# Exploring nanobody changes against a DUF424 protein

The target is a DUF424 domain-containing protein from a Thermoprotei archaeon.

Target sequence: MKNMCYVKVHEVRGEVVVSICDADLLGKKFKQGNIVIDFSSSFFGGKLMEIDQALALLEAATIASLFGENVINRAIEKGLLSKDAPIKVAGIPHVQLIR

Starting nanobody, numbered sequentially along the chain: QVQLVETGGGLVQAGGSLRLSCAASGNIFGILIMGWFRQAPGKQRELVAAISRGGKTGYADSVKGRFTISRDNTKGSVYLQMNSLKPEDTAVYYCAAYSVDEYGNPYEYWGRGTQVTVSS

This is the structural model for those sequences.
Amino acid sequence: MKNMCYVKVHEVRGEVVVSICDADLLGKKFKQGNIVIDFSSSFFGGKLMEIDQALALLEAATIASLFGENVINRAIEKGLLSKDAPIKVAGIPHVQLIR
Amino acid sequence: QVQLVETGGGLVQAGGSLRLSCAASGNIFGILIMGWFRQAPGKQRELVAAISRGGKTGYADSVKGRFTISRDNTKGSVYLQMNSLKPEDTAVYYCAAYSVDEYGNPYEYWGRGTQVTVSS
């Protein structure tokens, strides 16, 4: 499901906070050295959406957190992220946006 | 459930203007994001513009400077002012709304669409 992601959305004072995670990460745990990331359904589970539709929500968002190469590469392709923005967390690409 | 009804589409000459309106009905209290998408023949549906309840806007690059999105939170309405229209803007325009439940799950609602045709 390389074109799918899980999305959670929250509102803070009328502003949109969105979390987007590649669908194939959910339920998995990753380690690299002392760094561990757990893509638990309680924190990262949400609505399954096509990545292109989730990126539309990103355009209305004040704060966004993205995990995974599929969502991040698509966002770069669409001009929504700089190529330089991603970091890696236990080998998983990650971006936090504030706009 | 939320229902969305678009109005304002039609035929216009290049360089002209149109204003699209979308009215939401039903449980509109939870609508956080509203927006406009469009789909031209043979193309994928694309985002045109989106607006949050707090007024944060985003636009596709192809429409920046020409299109303006706005919303009236008390009416549950969203609008798209389209100026300097080009034949390339010809498409069916869809209103979209996103609500969020208490767990942060978004729910999408879509209108049936309104045709915009821009003649040379």
């Amino acid at each position: 499901m390389k074109n799918m992601c899980y999305v959670k959305v929250h509102e803070v004072r009328g502003e949109v906070v969105v979390s987007i995670c590649d669908a194939d990460l959910l339920g998995k745990k990753f380690k690299q050295g002392n760094i561990v990331i757990d893509f638990s359904s309680s924190f990262f589970g949400g609505k399954l959406m096509e990545i292109d539709q989730a990126l539309a929500l990103l355009e209305a968002a004040t704060i966004a957190s993205l995990f995974g190469e599929n969502v991040i590469n698509r966002a770069i392709e669409k001009g929504l992220l700089s190529k330089d923005a991603p970091i890696k967390v236990a080998g998983i690409p990650h971006v936090q946006l504030i706009r | 459930q939320v229902q969305l009804v678009e109005t304002g589409g039609g035929l216009v000459q290049a360089g002209g203007s149109l204003r699209l309106s979308c009215a939401a009905s039903g449980n509109i209290f939870g609508i956080l994001i509203m927006g406009w998408f469009r789909q031209a023949p043979g193309k994928q549906r694309e985002l045109v513009a989106a607006i949050s309840r707090g007024g944060k806007t985003g636009y596709a690059d192809s429409v920046k400077g020409r299109f303006t999105i706005s919303r009236d939170n008390t009416k549950g309405s969203v609008y798209l002012q389209m100026n300097s229209l080009k034949p390339e803007d010809t498409a069916v325009y869809y209103c979209a709304a996103y609500s969020v439940d208490e767990y942060g799950n978004p729910y999408e609602y879509w209108g049936r669409g309104t045709q915009v045709t821009v003649s040379s």

All structures and effects described here come from computer prediction, and real binding may differ.

## 1. What does S52W/Y98H/E108Q do to the starting nanobody?

Prediction: This mutant is expected to hurt binding badly, so the starting design remains the template.

In the nanobody's CDR3, Y98 rests against target M49 and L57, and E108 also lies on M49. S52, in CDR2, only grazes target V16 and A60. The mutant has no reliable docked position. Tryptophan may crowd the interface, or histidine may cover the hydrophobic patch poorly, but the changes cannot be judged separately.

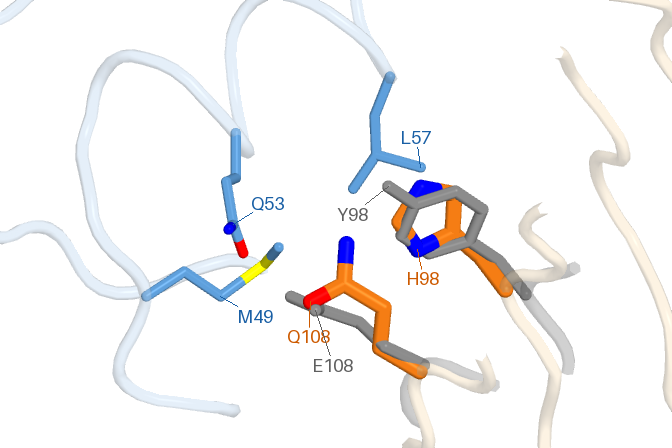
Y98H and E108Q overlaid on the earlier pose near target M49, Q53 and L57, with old side chains gray, new ones orange and target residues blue. Only one of the repeated predictions is pictured each time, with dashes for its possible hydrogen bonds; the text counts only contacts that most of the models share.

## 2. How does CDR2 respond to R53Y/K56V/G58N?

Prediction: The mutant is predicted to bind much worse, and the template stays.

Nanobody R53 forms a salt bridge with target E11, K56 hydrogen-bonds to the backbone of target R99, and G58 brushes target E59. After the changes, no convincing complex emerges. Removing both positive charges may be costly beside the target's glutamates, though N58 could also contribute.

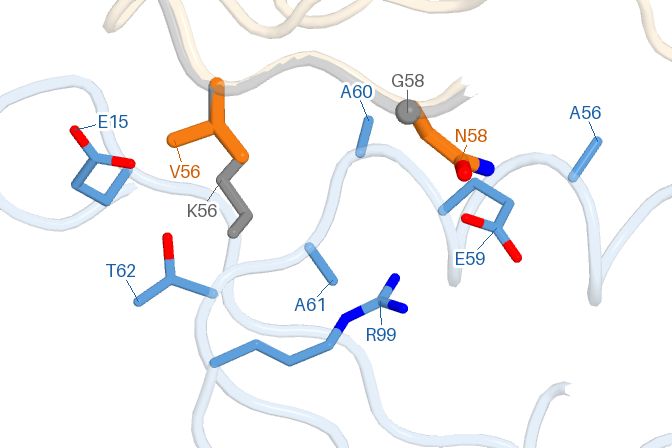
K56V and G58N overlaid on the earlier pose near target E15, E59 and R99.

## 3. What happens with Y107S in CDR3?

Prediction: Y107S is expected to help a great deal, and this mutant becomes the template.

The tyrosine makes only glancing contact with target K47, and the serine has no lasting partner. Elsewhere, nanobody L47 and D61 gain contacts with target L55 and G79, respectively, while nanobody Y103 loses its backbone hydrogen bond to target K8. These contacts do not readily explain so large a gain. Perhaps a smaller residue lets CDR3 settle more comfortably.

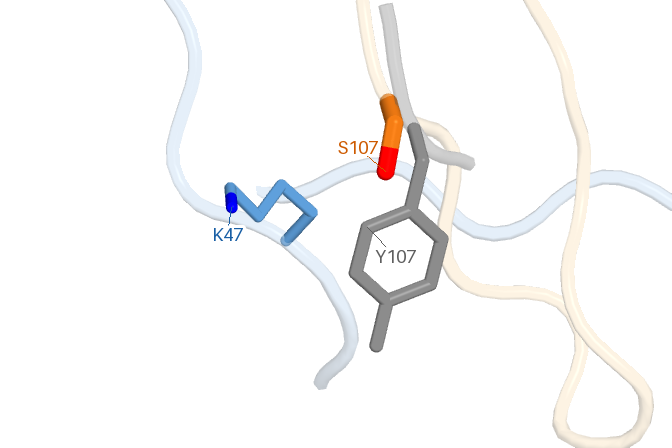
Y107S beside target K47.

## 4. What is the effect of G58Y/G104E/N105Q?

Prediction: Much worse binding is predicted, so the Y107S template is kept.

In CDR3, G104 makes a backbone-to-backbone hydrogen bond with V9 on a target strand, while N105 skims target G46 and K47. CDR2's G58 lightly touches target E59. The mutant's placement is uncertain. A glutamate at 104 might be repelled by target E11, but the other changes add bulk and could matter as much.

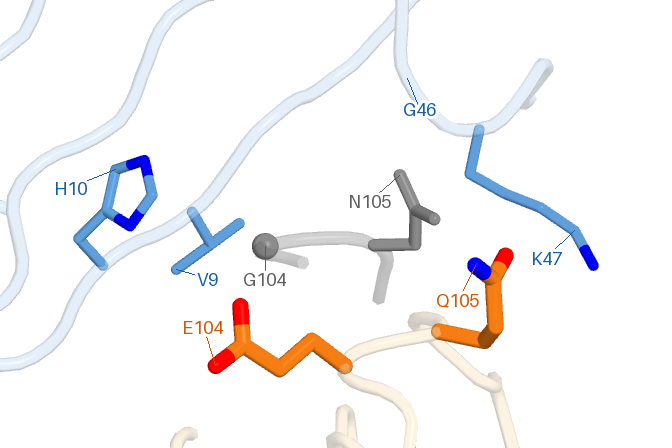
G104E and N105Q overlaid on the earlier pose near target V9, G46 and K47.

## 5. Where does G104K/P106S lead?

Prediction: Binding is expected to stay about the same, and the template is unchanged.

Nanobody K104 trades the glycine's backbone bond to target V9 for a salt bridge with target E11. S106 hydrogen-bonds to the V9 backbone, where proline nestled among target V7, V9, K47 and M49.

The nanobody shifts, bringing its CDR1 residues L32 and I33 onto target V9, while its framework F37 leaves target Q53 and A56. Gains along the strand appear to offset losses on the helix.

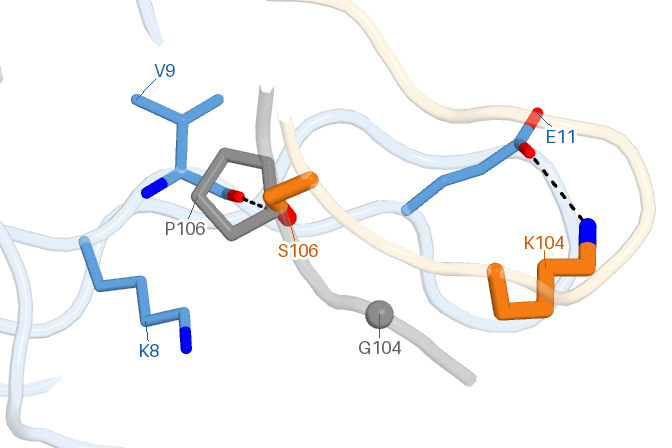
P106S and G104K near target K8, V9 and E11, with the old binder overlaid on the new pose.

## 6. How does A50P/Y98W fare?

Prediction: This mutant is predicted to bind better and takes over as the template.

Nanobody Y98 contacts target M49, A56 and L57 and hydrogen-bonds to the backbone of Q53. W98 gives up that bond and lies across A56, L57 and A60, a nonpolar helix face that plausibly suits its broad ring. In CDR2, position 50 moves from target A56 to A60.

The adjusted pose also brings nanobody P106 onto target L57, although nanobody I33 loses that contact. This comparison cannot divide the credit between the changes.

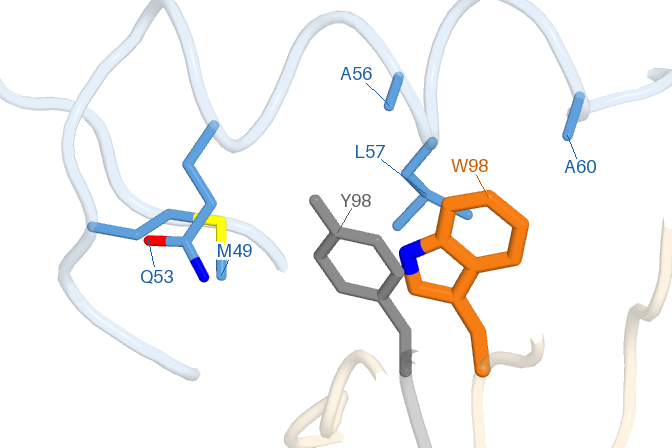
Y98W with target M49, Q53, A56, L57 and A60.

## 7. What comes of L32D/N105H?

Prediction: The pair is expected to hurt substantially and is not adopted.

Nanobody L32 leans on target E11, while N105 touches target G46 and hydrogen-bonds to the backbone of K47. No dependable pose is found for the mutant. Aspartate would put a negative charge beside E11, and histidine may miss the backbone bond. Either could be responsible.

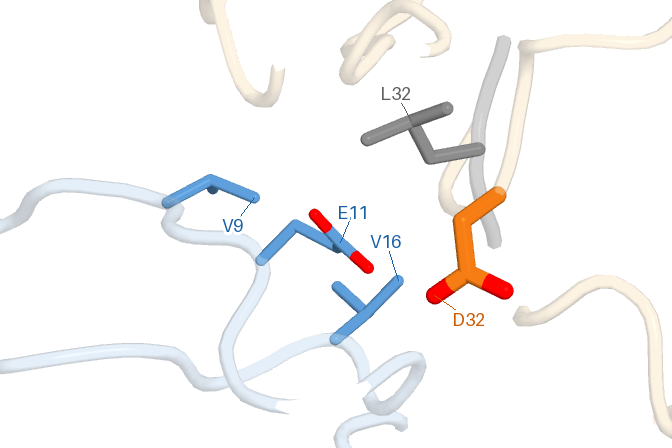
L32D near target V9, E11 and V16.

## 8. What does W98F do on its own?

Prediction: W98F is predicted to bind far worse, so the template keeps its tryptophan.

The nanobody adopts a different pose, with F98 against target K47 instead of the helix residues A56, L57 and A60. Being aromatic is apparently not enough. Phenylalanine has neither tryptophan's breadth nor the hydroxyl of the original tyrosine, which may leave it poorly anchored.

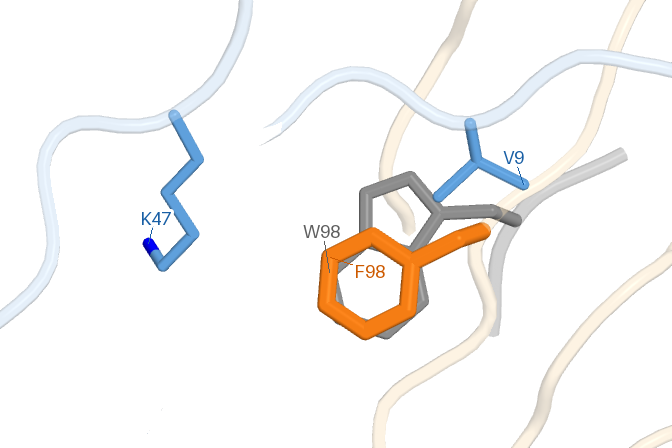
W98F near target V9 and K47, with the old binder overlaid on the new pose.

## 9. What about N105T?

Prediction: This change is expected to hurt considerably, and N105 stays in the template.

Threonine keeps neither the asparagine's contact with target G46 nor its hydrogen bond to the K47 backbone. The nanobody shifts, pulling its W98 off target A60 and its P106 off target L57. The asparagine's longer polar side chain probably helps position the whole CDR3 loop.

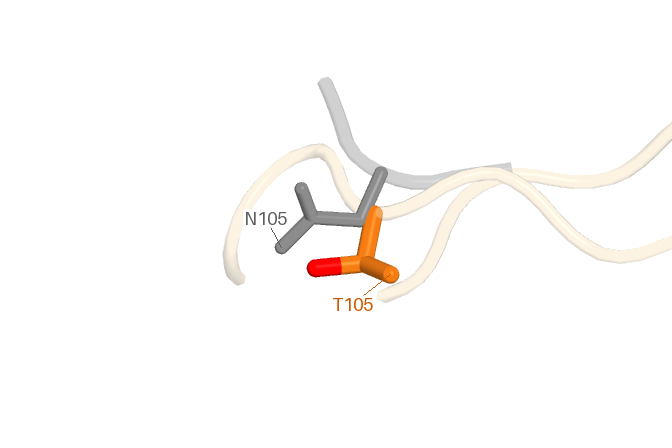
N105T, with the old binder overlaid on the new pose and no target residue close enough to draw.

## 10. How does the complex respond to F29S/P50A/G58H?

Prediction: Together these changes are expected to help, and the mutant is the new template.

Nanobody G58 has no regular partner, whereas H58 hydrogen-bonds to the backbone of target E59 and both bonds to and rests against target R99. Histidine's flat, polar ring suits that combination. Nanobody F37 and L47 also engage target E59, and S52 settles against target V16.

Position 50 returns to alanine and still touches target A60, while CDR1 position 29 has no consistent contact in either form. H58 offers the most visible explanation, but it is not tested alone.

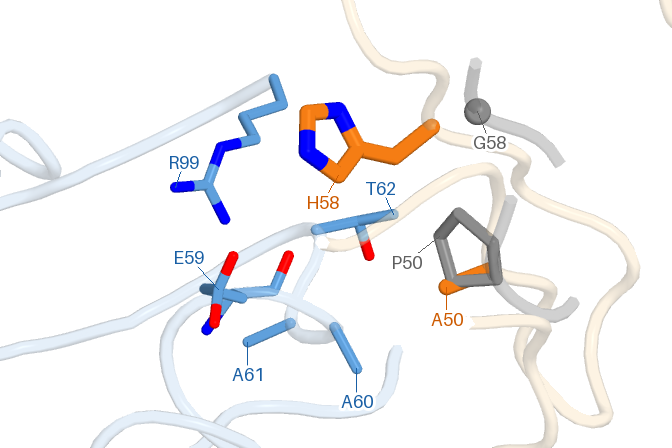
G58H and P50A with target E59, A60 and R99.

## 11. What follows from W98Y/P106N?

Prediction: The mutant is predicted to bind far worse than the template and is set aside.

Nanobody Y98 keeps target L57 and hydrogen-bonds to Q53, but lacks tryptophan's contacts with A56 and A60. P106 sits among target V7, V9, K47 and L57, with a backbone bond to K47. N106 instead lies along K8 and V9, bonding to the V9 backbone.

As the pose shifts, nanobody F37 loses target A56 and E59. The new hydrogen bonds seem unable to make up for the lost packing.

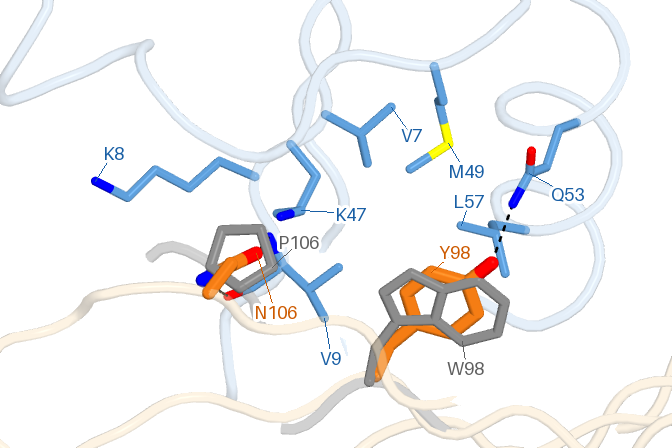
P106N and W98Y near target V9, Q53 and L57, with the old binder overlaid on the new pose.

## 12. What does S52R/R53F/P106A do?

Prediction: A large drop in binding is expected, leaving the template in place.

Nanobody S52 sits against target V16, R53 pairs with target E11, and P106 covers the patch around target V7 and V9. The mutant finds no credible pose. Crowding at 52, lost charge at 53 and reduced packing at 106 are all possible causes.

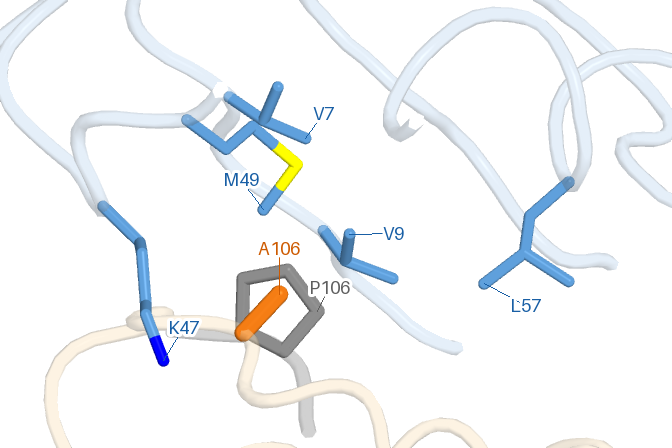
P106A near target V7, V9, K47 and L57.

## 13. How does CDR1 respond to L32W/I33L?

Prediction: The mutant is predicted to bind about as well as the template, which is retained.

Nanobody L32 contacts target E11 and V16, while W32 spreads over V9, V16, V18 and L57. L33 keeps the isoleucine's contact with target A60 but not V16.

The wider hydrophobic coverage may be cancelled by losses elsewhere: nanobody R53 no longer pairs with target E11, S52 leaves V16, and P106 leaves L57. That salt bridge thus appears dispensable in this setting.

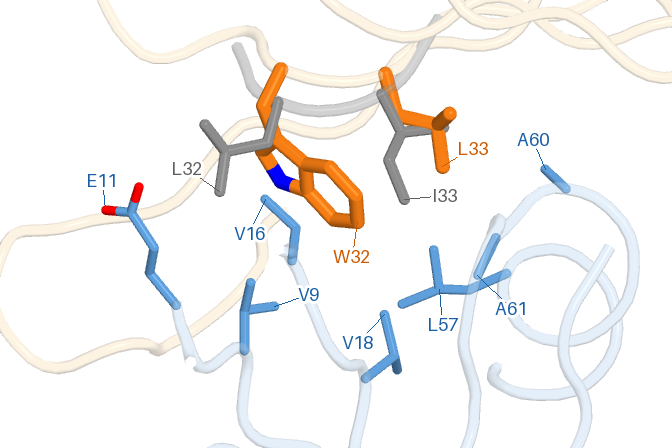
L32W and I33L with target V9, V16, V18, L57 and A60.

## 14. What is the effect of S52G?

Prediction: S52G is expected to hurt greatly, so serine remains in the template.

Nanobody S52 rests on target V16, whereas glycine only brushes target A60. The nanobody slides, its L32 and I33 meeting target V9 as its F37 loses A56 and E59 and its L47 loses the backbone bond to E59. The small serine may act as a spacer, or glycine may make CDR2 too flexible.

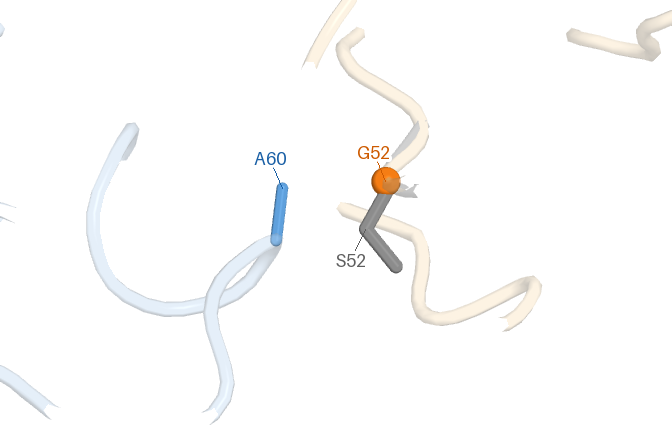
S52G near target A60, with the old binder overlaid on the new pose.

## 15. What happens with L32A/V100N?

Prediction: Little difference in binding is expected, and the template carries on.

Nanobody A32 only just reaches target E11 and V16, both of which leucine leans against. In CDR3, N100 touches target V9 as valine does. Neither position appears to depend strongly on its original hydrophobic side chain.

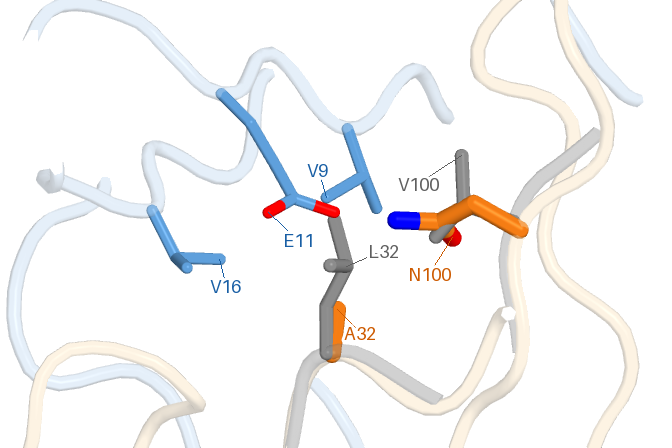
L32A and V100N near target V9, E11 and V16.

## 16. How does L32K/H58E/P106T fare?

Prediction: This mutant is predicted to bind much worse and does not replace the template.

The changes remove nanobody L32 from beside target E11 and V16, H58 from its bonds with target E59 and R99, and P106 from the patch around target V7 and V9. No trustworthy pose results. Glutamate might clash in charge with E59, and threonine lacks proline's rigid ring, but no single cause can be assigned.

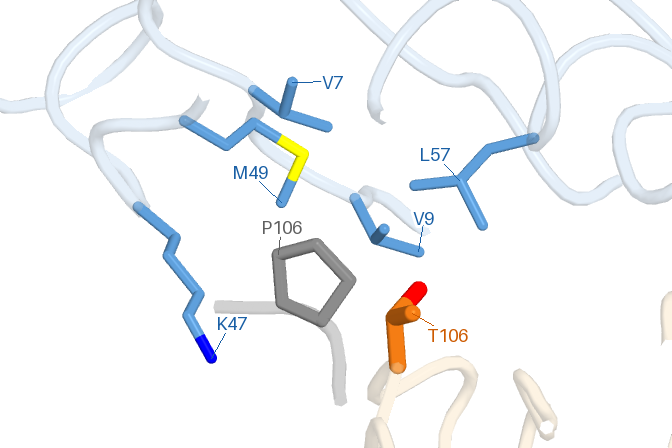
P106T near target V7, V9, K47 and L57.

## What does this target want from a binder?

The best design is mutant 10, which carries F29S/G58H/Y98W/Y107S. It has a confidently modelled interface and is predicted to bind far better than the starting nanobody.

Final sequence: QVQLVETGGGLVQAGGSLRLSCAASGNISGILIMGWFRQAPGKQRELVAAISRGGKTHYADSVKGRFTISRDNTKGSVYLQMNSLKPEDTAVYYCAAWSVDEYGNPSEYWGRGTQVTVSS

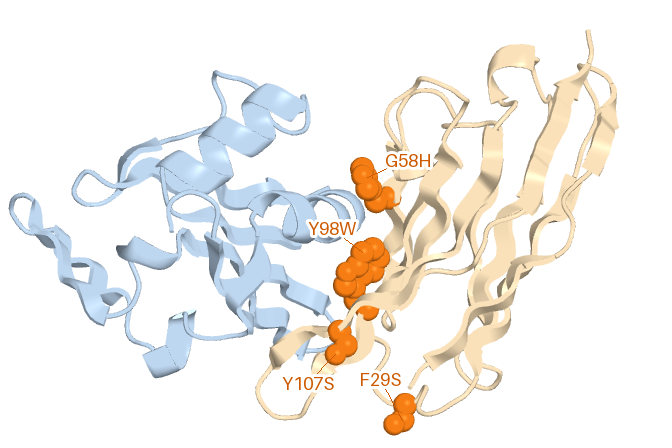
The final complex, with the target pale blue, the nanobody pale orange and side chains that differ from the start as orange spheres.

On the target's helix, the predictions favor broad hydrophobic coverage of A56, L57 and A60. Tryptophan at nanobody position 98 supplies it, supported by I33, F37, L47 and A50. Nearby, a polar ring at nanobody position 58 links target E59 and R99, though histidine's benefit is seen only alongside other changes.

Along the target's strands, they favor a closely fitted CDR3. Nanobody G104 bonds to the backbone of target V9, N105 bonds to the backbone of target K47, and P106 packs between the strands and the helix. Serine is strongly preferred to tyrosine at 107, despite making no steady contact. In CDR2, they favor a small serine at 52 against target V16, while R53 provides a charge partner for target E11 that is not always needed.

Nanobody positions 32, 33 and 100 appear more forgiving. The clearest changes to avoid are W98F, N105T and S52G, each predicted to hurt greatly on its own. Bulky residues at 52 and charged ones at 32 are also suspect, but appear only in combinations. Replacing P106 is expected at best to break even among the mutants tried, so the predictions favor keeping its packing over trading it for new hydrogen bonds.